# Editing a minibinder against the J517_1871 family lipoprotein

The surface this binder covers is rich in aromatic rings and methionines, spread over several strands, their neighbouring loops and a helix, with a few charges among them. It belongs to a J517_1871 family lipoprotein from the Stutzerimonas stutzeri group. Every structure and outcome here is a computational prediction, not an assay result.

Target sequence: MRALNGFSAVLLAGSLTACGSHDMYSDMRHNDFPNIRAVAPPAAMVGTWTGSMGPYLATLRLEPSGSGLLCSSWNGRDTVARAKYDGQQIRAQDGSRLDVVRIDSDAMEVSAPYYGGADYMLRRDDALGEAAIYCAQQLK

Starting binder, 64 residues: MEEVKATARKIARKKLSGEELESFERWISSVDNKGELFWGLYFFPRKAGVLTEEEFEELVRLLN

Co-folded model of the target and the binder:
């Protein structure tokens, strides 16, 4: 279905199809999470991280294997998803992706793509003291 | 950007009230770029349950 303009230029069409529509969020819709290979992250990334991601308070746990959990909370509405570090991005089961822009012992800066991107700062929180209650319980 | 925000507010005002609505209104008023708006709205269908898929698709269309 063309979600965009109601009329596609279809000439010769055969080859160029869909270039514009595929890049915005289609990758998120075609989330192939089970086939993502988790890769060992840099040691500094391992651990638990909490920070605001837009309207949500998020807590991310990454294990030495590259597997992990991403938990988010907003006004008592909570969710948790599996996550994997793939060598470049942290990819969540819900289709979201975060590029790791900077990491040090106490902070991880990540960038989510599309529409110019969004940057978020997470702080190390291994004791889960800054996490929302549900997330602290789930990520123990 | 303003059309997307106005539409998102209309939806939120129908579905949220009290502290939840106030929280939403503060967040969306603070957003000044498309990336933050997209990601904040994207997470609503999956994390807060406020937007239906159809509503999210409409907002993304307006964002383009």
């Amino acid at each position: 279905m063309r979600a965009l303009n109601g009329f596609s230029a279809v000439l010769l069409a055969g080859s160029l199809t869909a270039c514009g529509s595929h890049d915005m969020y289609s990758d998120m819709r075609h989330n192939d999470f089970p086939n993502i290979r988790a890769v060992a992250p840099p040691a500094a990334m391992v651990g638990t991280w909490t920070g605001s991601m837009g309207p949500y308070l998020a807590t991310l746990r990454l294990e030495p294997s590259g597997s992990g959990l991403l938990c988010s909370s907003w006004n008592g509405r909570d969710t948790v998803a599996r996550a994997k570090y793939d060598g470049q991005q942290i990819r969540a089961q819900d289709g979201s992706r975060l590029d790791v822009v900077r990491i040090d012992s106490d902070a991880m800066e990540v960038s989510a793509p599309y529409y110019g991107g969004a940057d978020y700062m997470l702080r190390r929180d291994d004791a889960l003291g800054e996490a929302a209650i549900y997330c602290a319980q789930q990520l123990k | 950007m303003e059309e997307v925000k106005a539409t998102a507010r209309k939806i939120a005002r129908k579905k949220l009230s009290g502290e939840e609505l106030e929280s939403f209104e503060r967040w969306i008023s603070s957003v000044d770029n498309k990336g933050e708006l997209f990601w904040g709205l994207y997470f609503f269908p999956r994390k807060a349950g406020v937007l239906t898929e159809e509503e999210f698709e409409e907002l993304v269309r307006l964002l383009n």

Each round edits the parent, the best design so far. In every contact described, the binder's residue comes first and its partners belong to the target.

## Round 1: E20Q/K34Y/F44I/R46L

Glu20 forms a salt bridge with Arg77, and Phe44 lies against Pro55, Tyr56 and Trp74. Lys34 and Arg46 only graze the target. The variant is predicted to be a far weaker binder than the parent, with no reliable placement. Losing the charge pair or the ring could explain it.

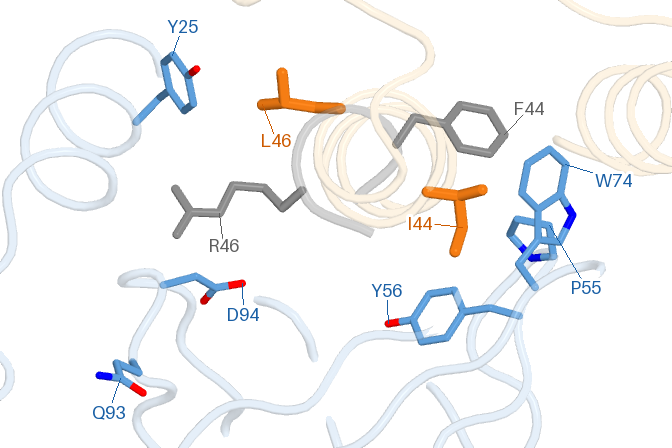
F44I and R46L near target Pro55, Tyr56, Trp74 and Asp94, with old side chains gray, new ones orange and target residues blue. Each close-up shows one of several predicted models, with close polar atoms joined by dashes; the text counts only contacts that most of the models share.

## Round 2: Y42R

Tyr42, in the binder's third helix, rests on Met28 and hydrogen-bonds to the backbone of Asp94. The variant performs far worse in the prediction and finds no convincing fit. A flexible, charged arginine probably cannot replace a flat ring against methionine.

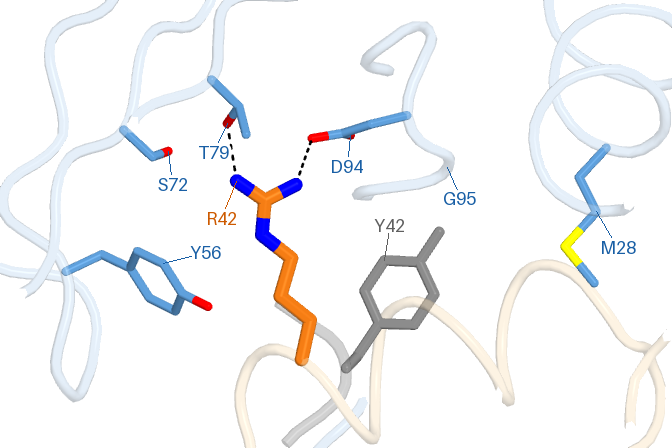
Y42R near target Met28 and Asp94.

## Round 3: F38M/R46Y/V50T

Phe38 nestles among Tyr25, Met28, Tyr114 and Tyr115, while Arg46 and Val50 are peripheral. For predicted binding, the set is highly detrimental. The complex becomes uncertain, plausibly because methionine fills that aromatic pocket poorly, though no edit is isolated.

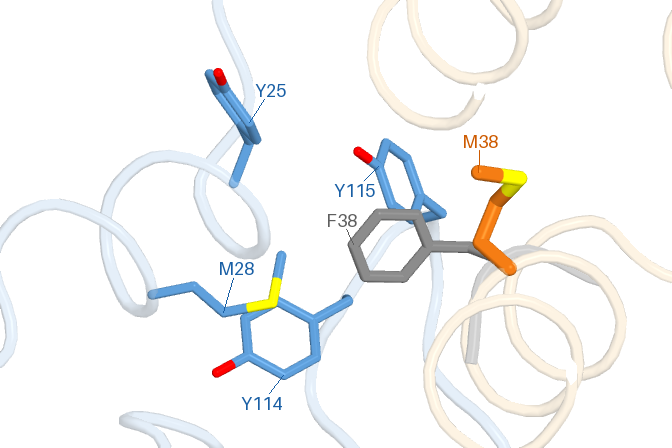
F38M among target Tyr25, Met28, Tyr114 and Tyr115.

## Round 4: G35Q/W39F/F43H

Gly35 makes a backbone-to-backbone hydrogen bond with Tyr115. Trp39 covers Ser96, Ala112 and Tyr114, and Phe43 leans on Tyr56. Modelled binding deteriorates sharply, leaving no dependable structure. A side chain at 35 may crowd the backbone contact, or histidine may be too polar at 43.

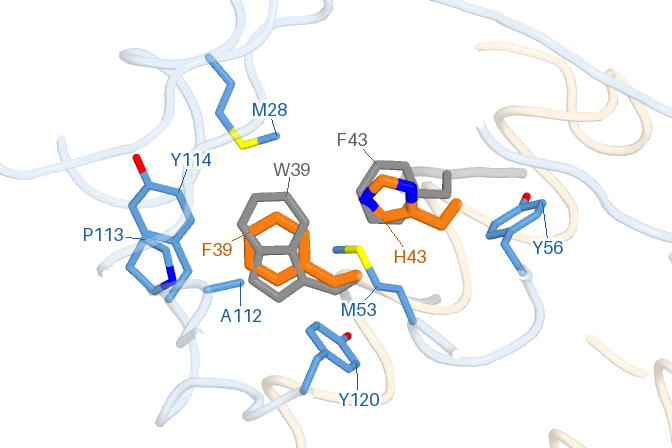
W39F and F43H, overlaid on the parent's pose, near target Tyr56, Ala112 and Tyr114.

## Round 5: S23M/Y42M/F43R/R46K

Ser23 hydrogen-bonds to Trp74 and Asn75, Tyr42 and Phe43 meet Met28 and Tyr56, and Arg46 brushes Asp94. This is a much weaker binder by prediction, and its position is unresolved. Giving up both rings and the serine's hydroxyl is a likely cause.

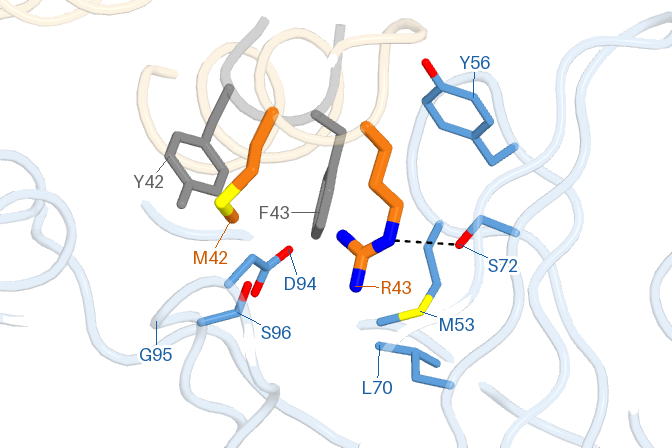
F43R and Y42M near target Met53, Tyr56 and Asp94.

## Round 6: K47L

Lys47 runs past Tyr56, Ser72 and Thr79 to a salt bridge with Asp94. The variant is computed to perform far worse than the parent, without a credible docking. Leucine keeps the greasy stem but lacks the charged tip, suggesting that the salt bridge matters.

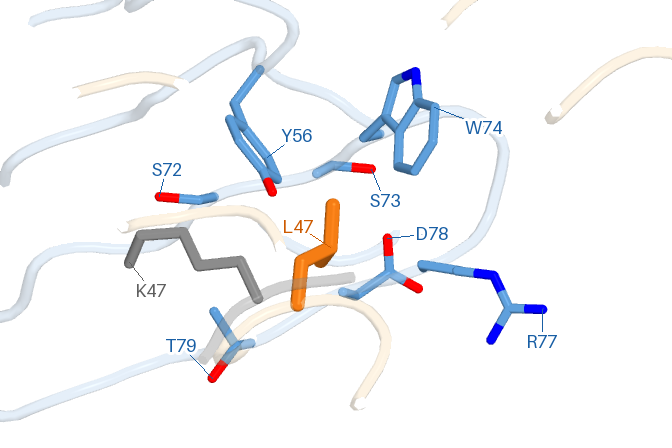
K47L near target Tyr56, Ser72 and Thr79.

## Round 7: F24L/F43K/E57H/L63F

Phe24 skims Trp74, Phe43 meets Tyr56, Glu57 engages Tyr25 and Arg29, and Leu63 touches Tyr115. The edits are strongly detrimental to expected binding, and no trustworthy complex emerges. Putting charge at 43 and removing it at 57 are both suspects.

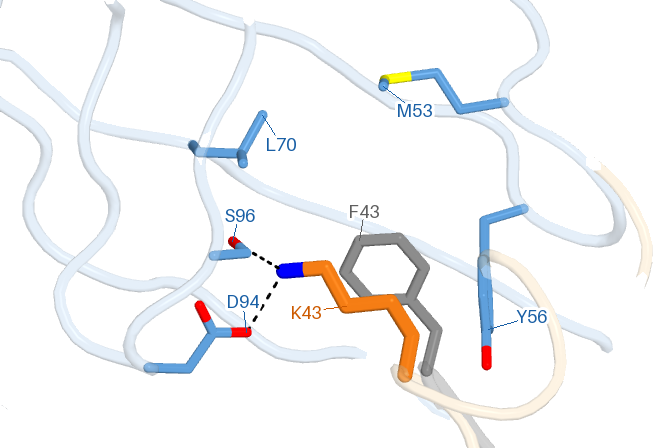
F43K near target Met53, Tyr56 and Leu70.

## Round 8: N33A/F38L/K47E/L63V

Asn33 lies just within reach of Gly117, Phe38 and Leu63 share Tyr115, and Lys47 pairs with Asp94. Predicted binding falls steeply, with no settled placement. Glutamate at 47 would probably repel the aspartate, and the ring at 38 is gone too.

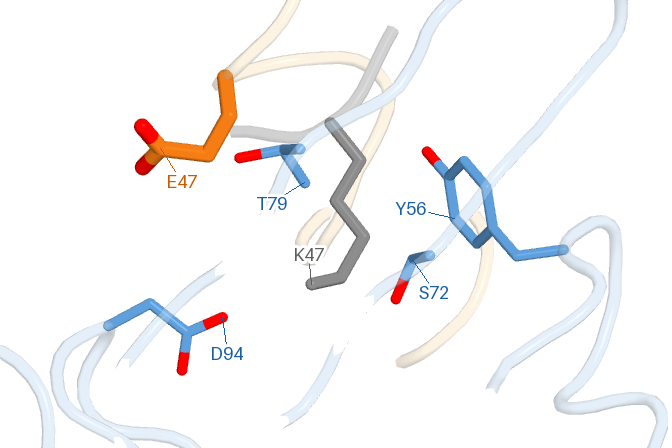
K47E, overlaid on the parent's pose, near target Ser72 and Asp94.

## Round 9: N33K

Asn33 sits in the loop before the third helix, marginally touching Gly117. The variant is a stronger predicted binder and becomes the parent. Lys33 grazes Asp119, Glu36 gains contact with Ala118 and Phe43 with Asp94, while Glu57 no longer rests against Tyr25. Attraction to Asp119 may help, but so light a contact explains little.

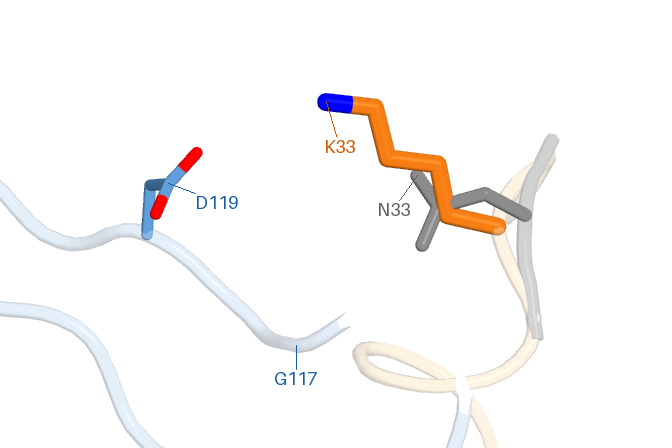
N33K near target Gly117 and Asp119.

## Round 10: E20D/S23K/N64W

Glu20 pairs with Arg77, Ser23 hydrogen-bonds to Trp74 and Asn75, and the terminal Asn64 hydrogen-bonds to Tyr115. The variant fares far worse in the model, which cannot place it reliably. Aspartate may fall short of the arginine, and lysine may be too long for the serine's niche.

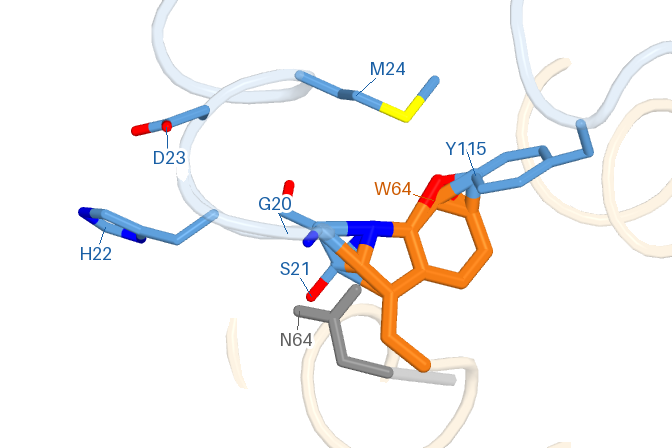
N64W near target Ser21, Met24 and Tyr115.

## Round 11: W39H/Y42W/R46S/N64D

Trp39 now spans Met28, Ser96 and Ala112 through Tyr114. Tyr42 meets Met28 and Asp94, Arg46 brushes Asp94, and Asn64 bonds to Tyr115. The combination benefits predicted binding and is carried forward.

His39 hydrogen-bonds to Ser96 and Tyr120, Trp42 extends to Tyr25, and Asp64 adds hydrogen bonding to Ser21. Ser46 stays marginal, and Gly35 loses its backbone bond. A polar ring beside a broader one may suit this mixed surface, but the credit cannot be divided.

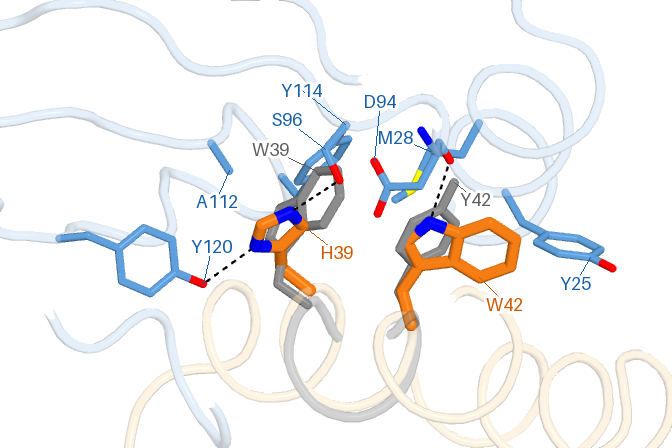
W39H and Y42W near target Tyr25, Met28, Ser96 and Tyr120.

## Round 12: K33V/E36S/F38V/K47Y

Lys33 skims Asp119, Glu36 touches Ala118, Phe38 contacts Met24, Met28, Tyr114 and Tyr115, and Lys47 pairs with Asp94. Computed binding deteriorates badly, and the arrangement becomes uncertain. Valine likely underfills the pocket, while tyrosine cannot supply the salt bridge.

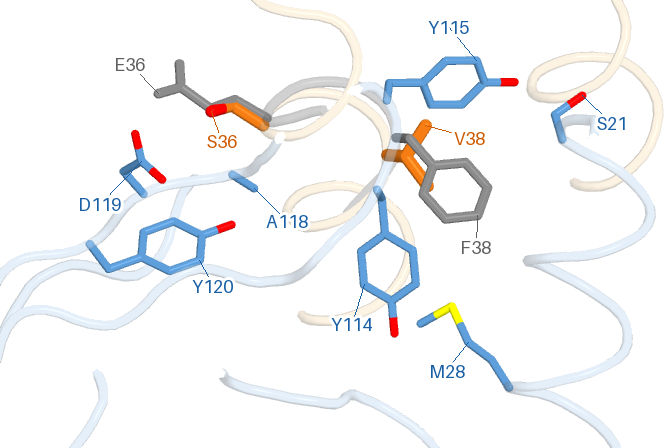
F38V and E36S, overlaid on the parent's pose, near target Met28, Tyr115 and Ala118.

## Round 13: V4A/I28H/P45Y

Val4, Ile28 and Pro45, in the binder's first, second and third helices, make no lasting target contact. The variant is predicted to be a far stronger binder and takes over as parent.

Of the new residues, only Tyr45 reaches the target, grazing Arg29. Gly35 regains its bond to Tyr115, Phe38 trades Met24 for Tyr25, and His39 gains Met53 but loses its bond to Ser96. These contacts hardly explain the gain. Removing a helix-disrupting proline may steady the main binding helix, though that edit is never tested alone.

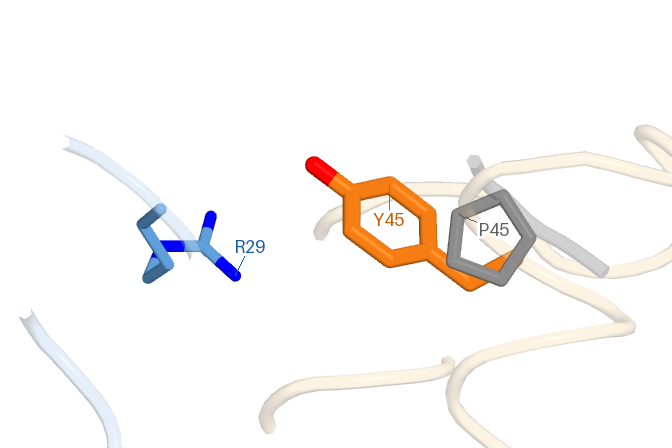
P45Y near target Arg29.

## Round 14: W27N/F43V/E57Y/D64Q

Trp27 covers Gly54 and Pro55, and Phe43 meets Pro55, Tyr56 and Trp74. Glu57 pairs with Arg29, and Asp64 bonds to Tyr115. Predicted performance is far below the parent's, with no believable complex. Shrinking both aromatics probably leaves the Pro55 patch uncovered.

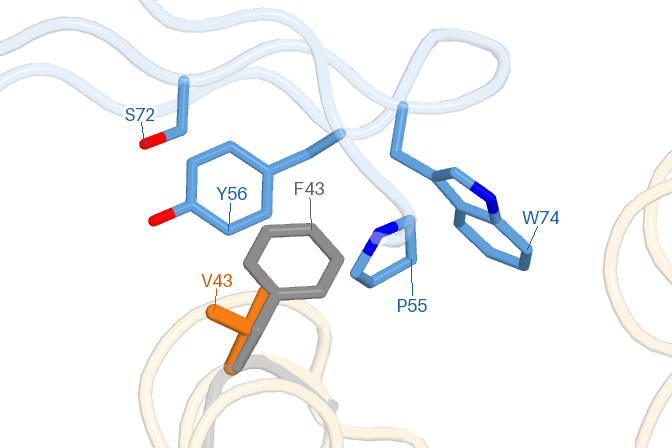
F43V, overlaid on the parent's pose, near target Pro55, Tyr56 and Trp74.

## Round 15: E36D/H39W/W42Y/D64N

Glu36 skirts Gly117, Ala118 and Tyr120. His39 sits among Met53, Tyr56, Ala112 and Tyr120, Trp42 rests on Met28 and Arg29, and Asp64 bonds to Tyr115. For modelled binding the set is roughly neutral, so the parent stays.

Asp36 hydrogen-bonds to Tyr120, Trp39 to Tyr56, Tyr42 to Asp94 and Asn64 to Tyr115, while Lys47 loses its bond to Ser72 and Glu53 its salt bridge to Arg29. The starting residues at 39, 42 and 64 apparently serve about as well in this setting.

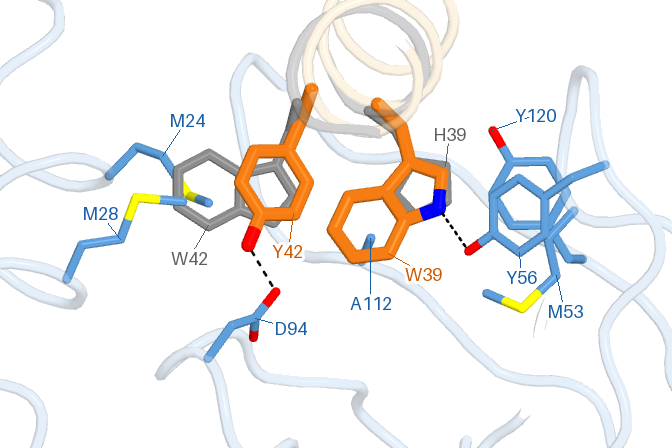
H39W and W42Y near target Met28, Met53, Tyr56 and Asp94.

## Round 16: E53A

Glu53, in the fourth helix, forms a salt bridge with Arg29. Predicted binding is essentially unchanged, and the parent is kept. Ala53 makes no lasting contact, so the bridge seems dispensable, perhaps because Glu57 also pairs with Arg29.

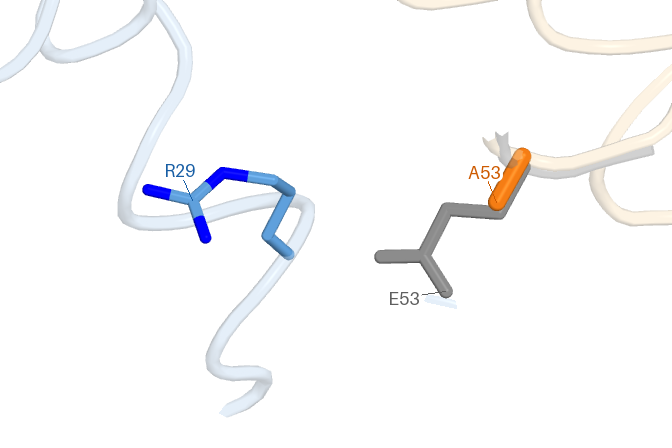
E53A near target Arg29.

## Round 17: E36Y

Glu36 only brushes Gly117, Ala118 and Tyr120. The variant is expected to be about as effective as the parent and is not adopted. Tyr36 lies against Ala118 and Tyr120 and bonds to the Asp119 backbone. Trp42 gains a bond to Ser96, while Lys47 sits less snugly against Asp94. Extra contact at this edge seems to add little.

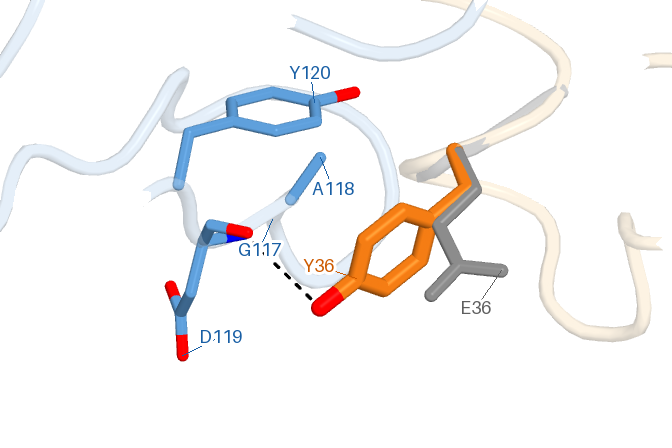
E36Y near target Ala118, Asp119 and Tyr120.

## Round 18: L16W/W27N/G35D

Leu16 touches Trp74, Trp27 covers Gly54 and Pro55, and Gly35 bonds to the Tyr115 backbone. The variant performs far worse computationally and has no secure placement. Lost cover over the proline or crowding at 35 could be responsible.

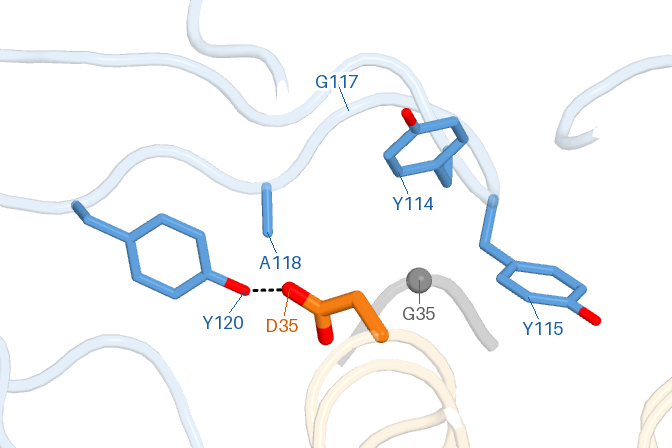
G35D near target Tyr114, Tyr115 and Tyr120.

## Round 19: W27F/F43I/F44I/V60M

Trp27, Phe43 and Phe44 converge on Pro55, the phenylalanines also reaching Trp74, and Val60 touches Tyr25 and Tyr115. The edits are severely detrimental to predicted binding, leaving the complex unresolved. All the replacements are hydrophobic, which suggests that shape matters as well as greasiness.

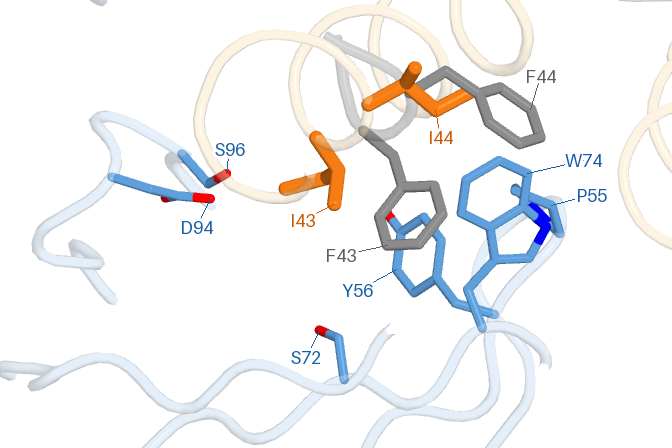
F43I and F44I near target Pro55, Tyr56 and Trp74.

## The final design

The overall best is the round 13 design, carrying V4A/I28H/N33K/W39H/Y42W/P45Y/R46S/N64D. It is predicted to bind far better than the start, with a confidently modelled interface.

Final sequence: MEEAKATARKIARKKLSGEELESFERWHSSVDKKGELFHGLWFFYSKAGVLTEEEFEELVRLLD

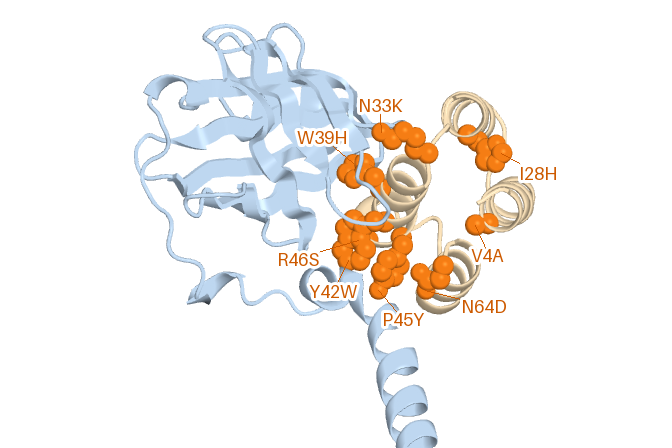
The final complex, with the target pale blue, the binder pale orange and side chains that differ from the start as orange spheres.

## What this target wants

The predictions favor a binder whose third helix presents aromatic rings: Phe38 into the pocket of Tyr25, Met28, Tyr114 and Tyr115, and tryptophan or tyrosine at 42 against Met28. Phe43 and Phe44, helped by Trp27, cover the patch formed by Pro55, Tyr56 and Trp74. Binder position 39 accepts histidine or tryptophan.

Around that core, they favor Lys47 opposite Asp94, Gly35 close to the Tyr115 backbone, Ser23 bonding to Trp74 and Asn75, and Glu20 and Glu57 facing Arg77 and Arg29. Lysine is preferred to asparagine at binder position 33, while 36 and 53 tolerate change. Tyrosine in place of the binder's Pro45 belongs to the most successful set of edits.

The changes to avoid, by these predictions, are removing the charge of the binder's Lys47 and replacing its core rings with aliphatic or charged side chains. Single edits support that advice at 42 and 47; elsewhere it is inferred from edits made together.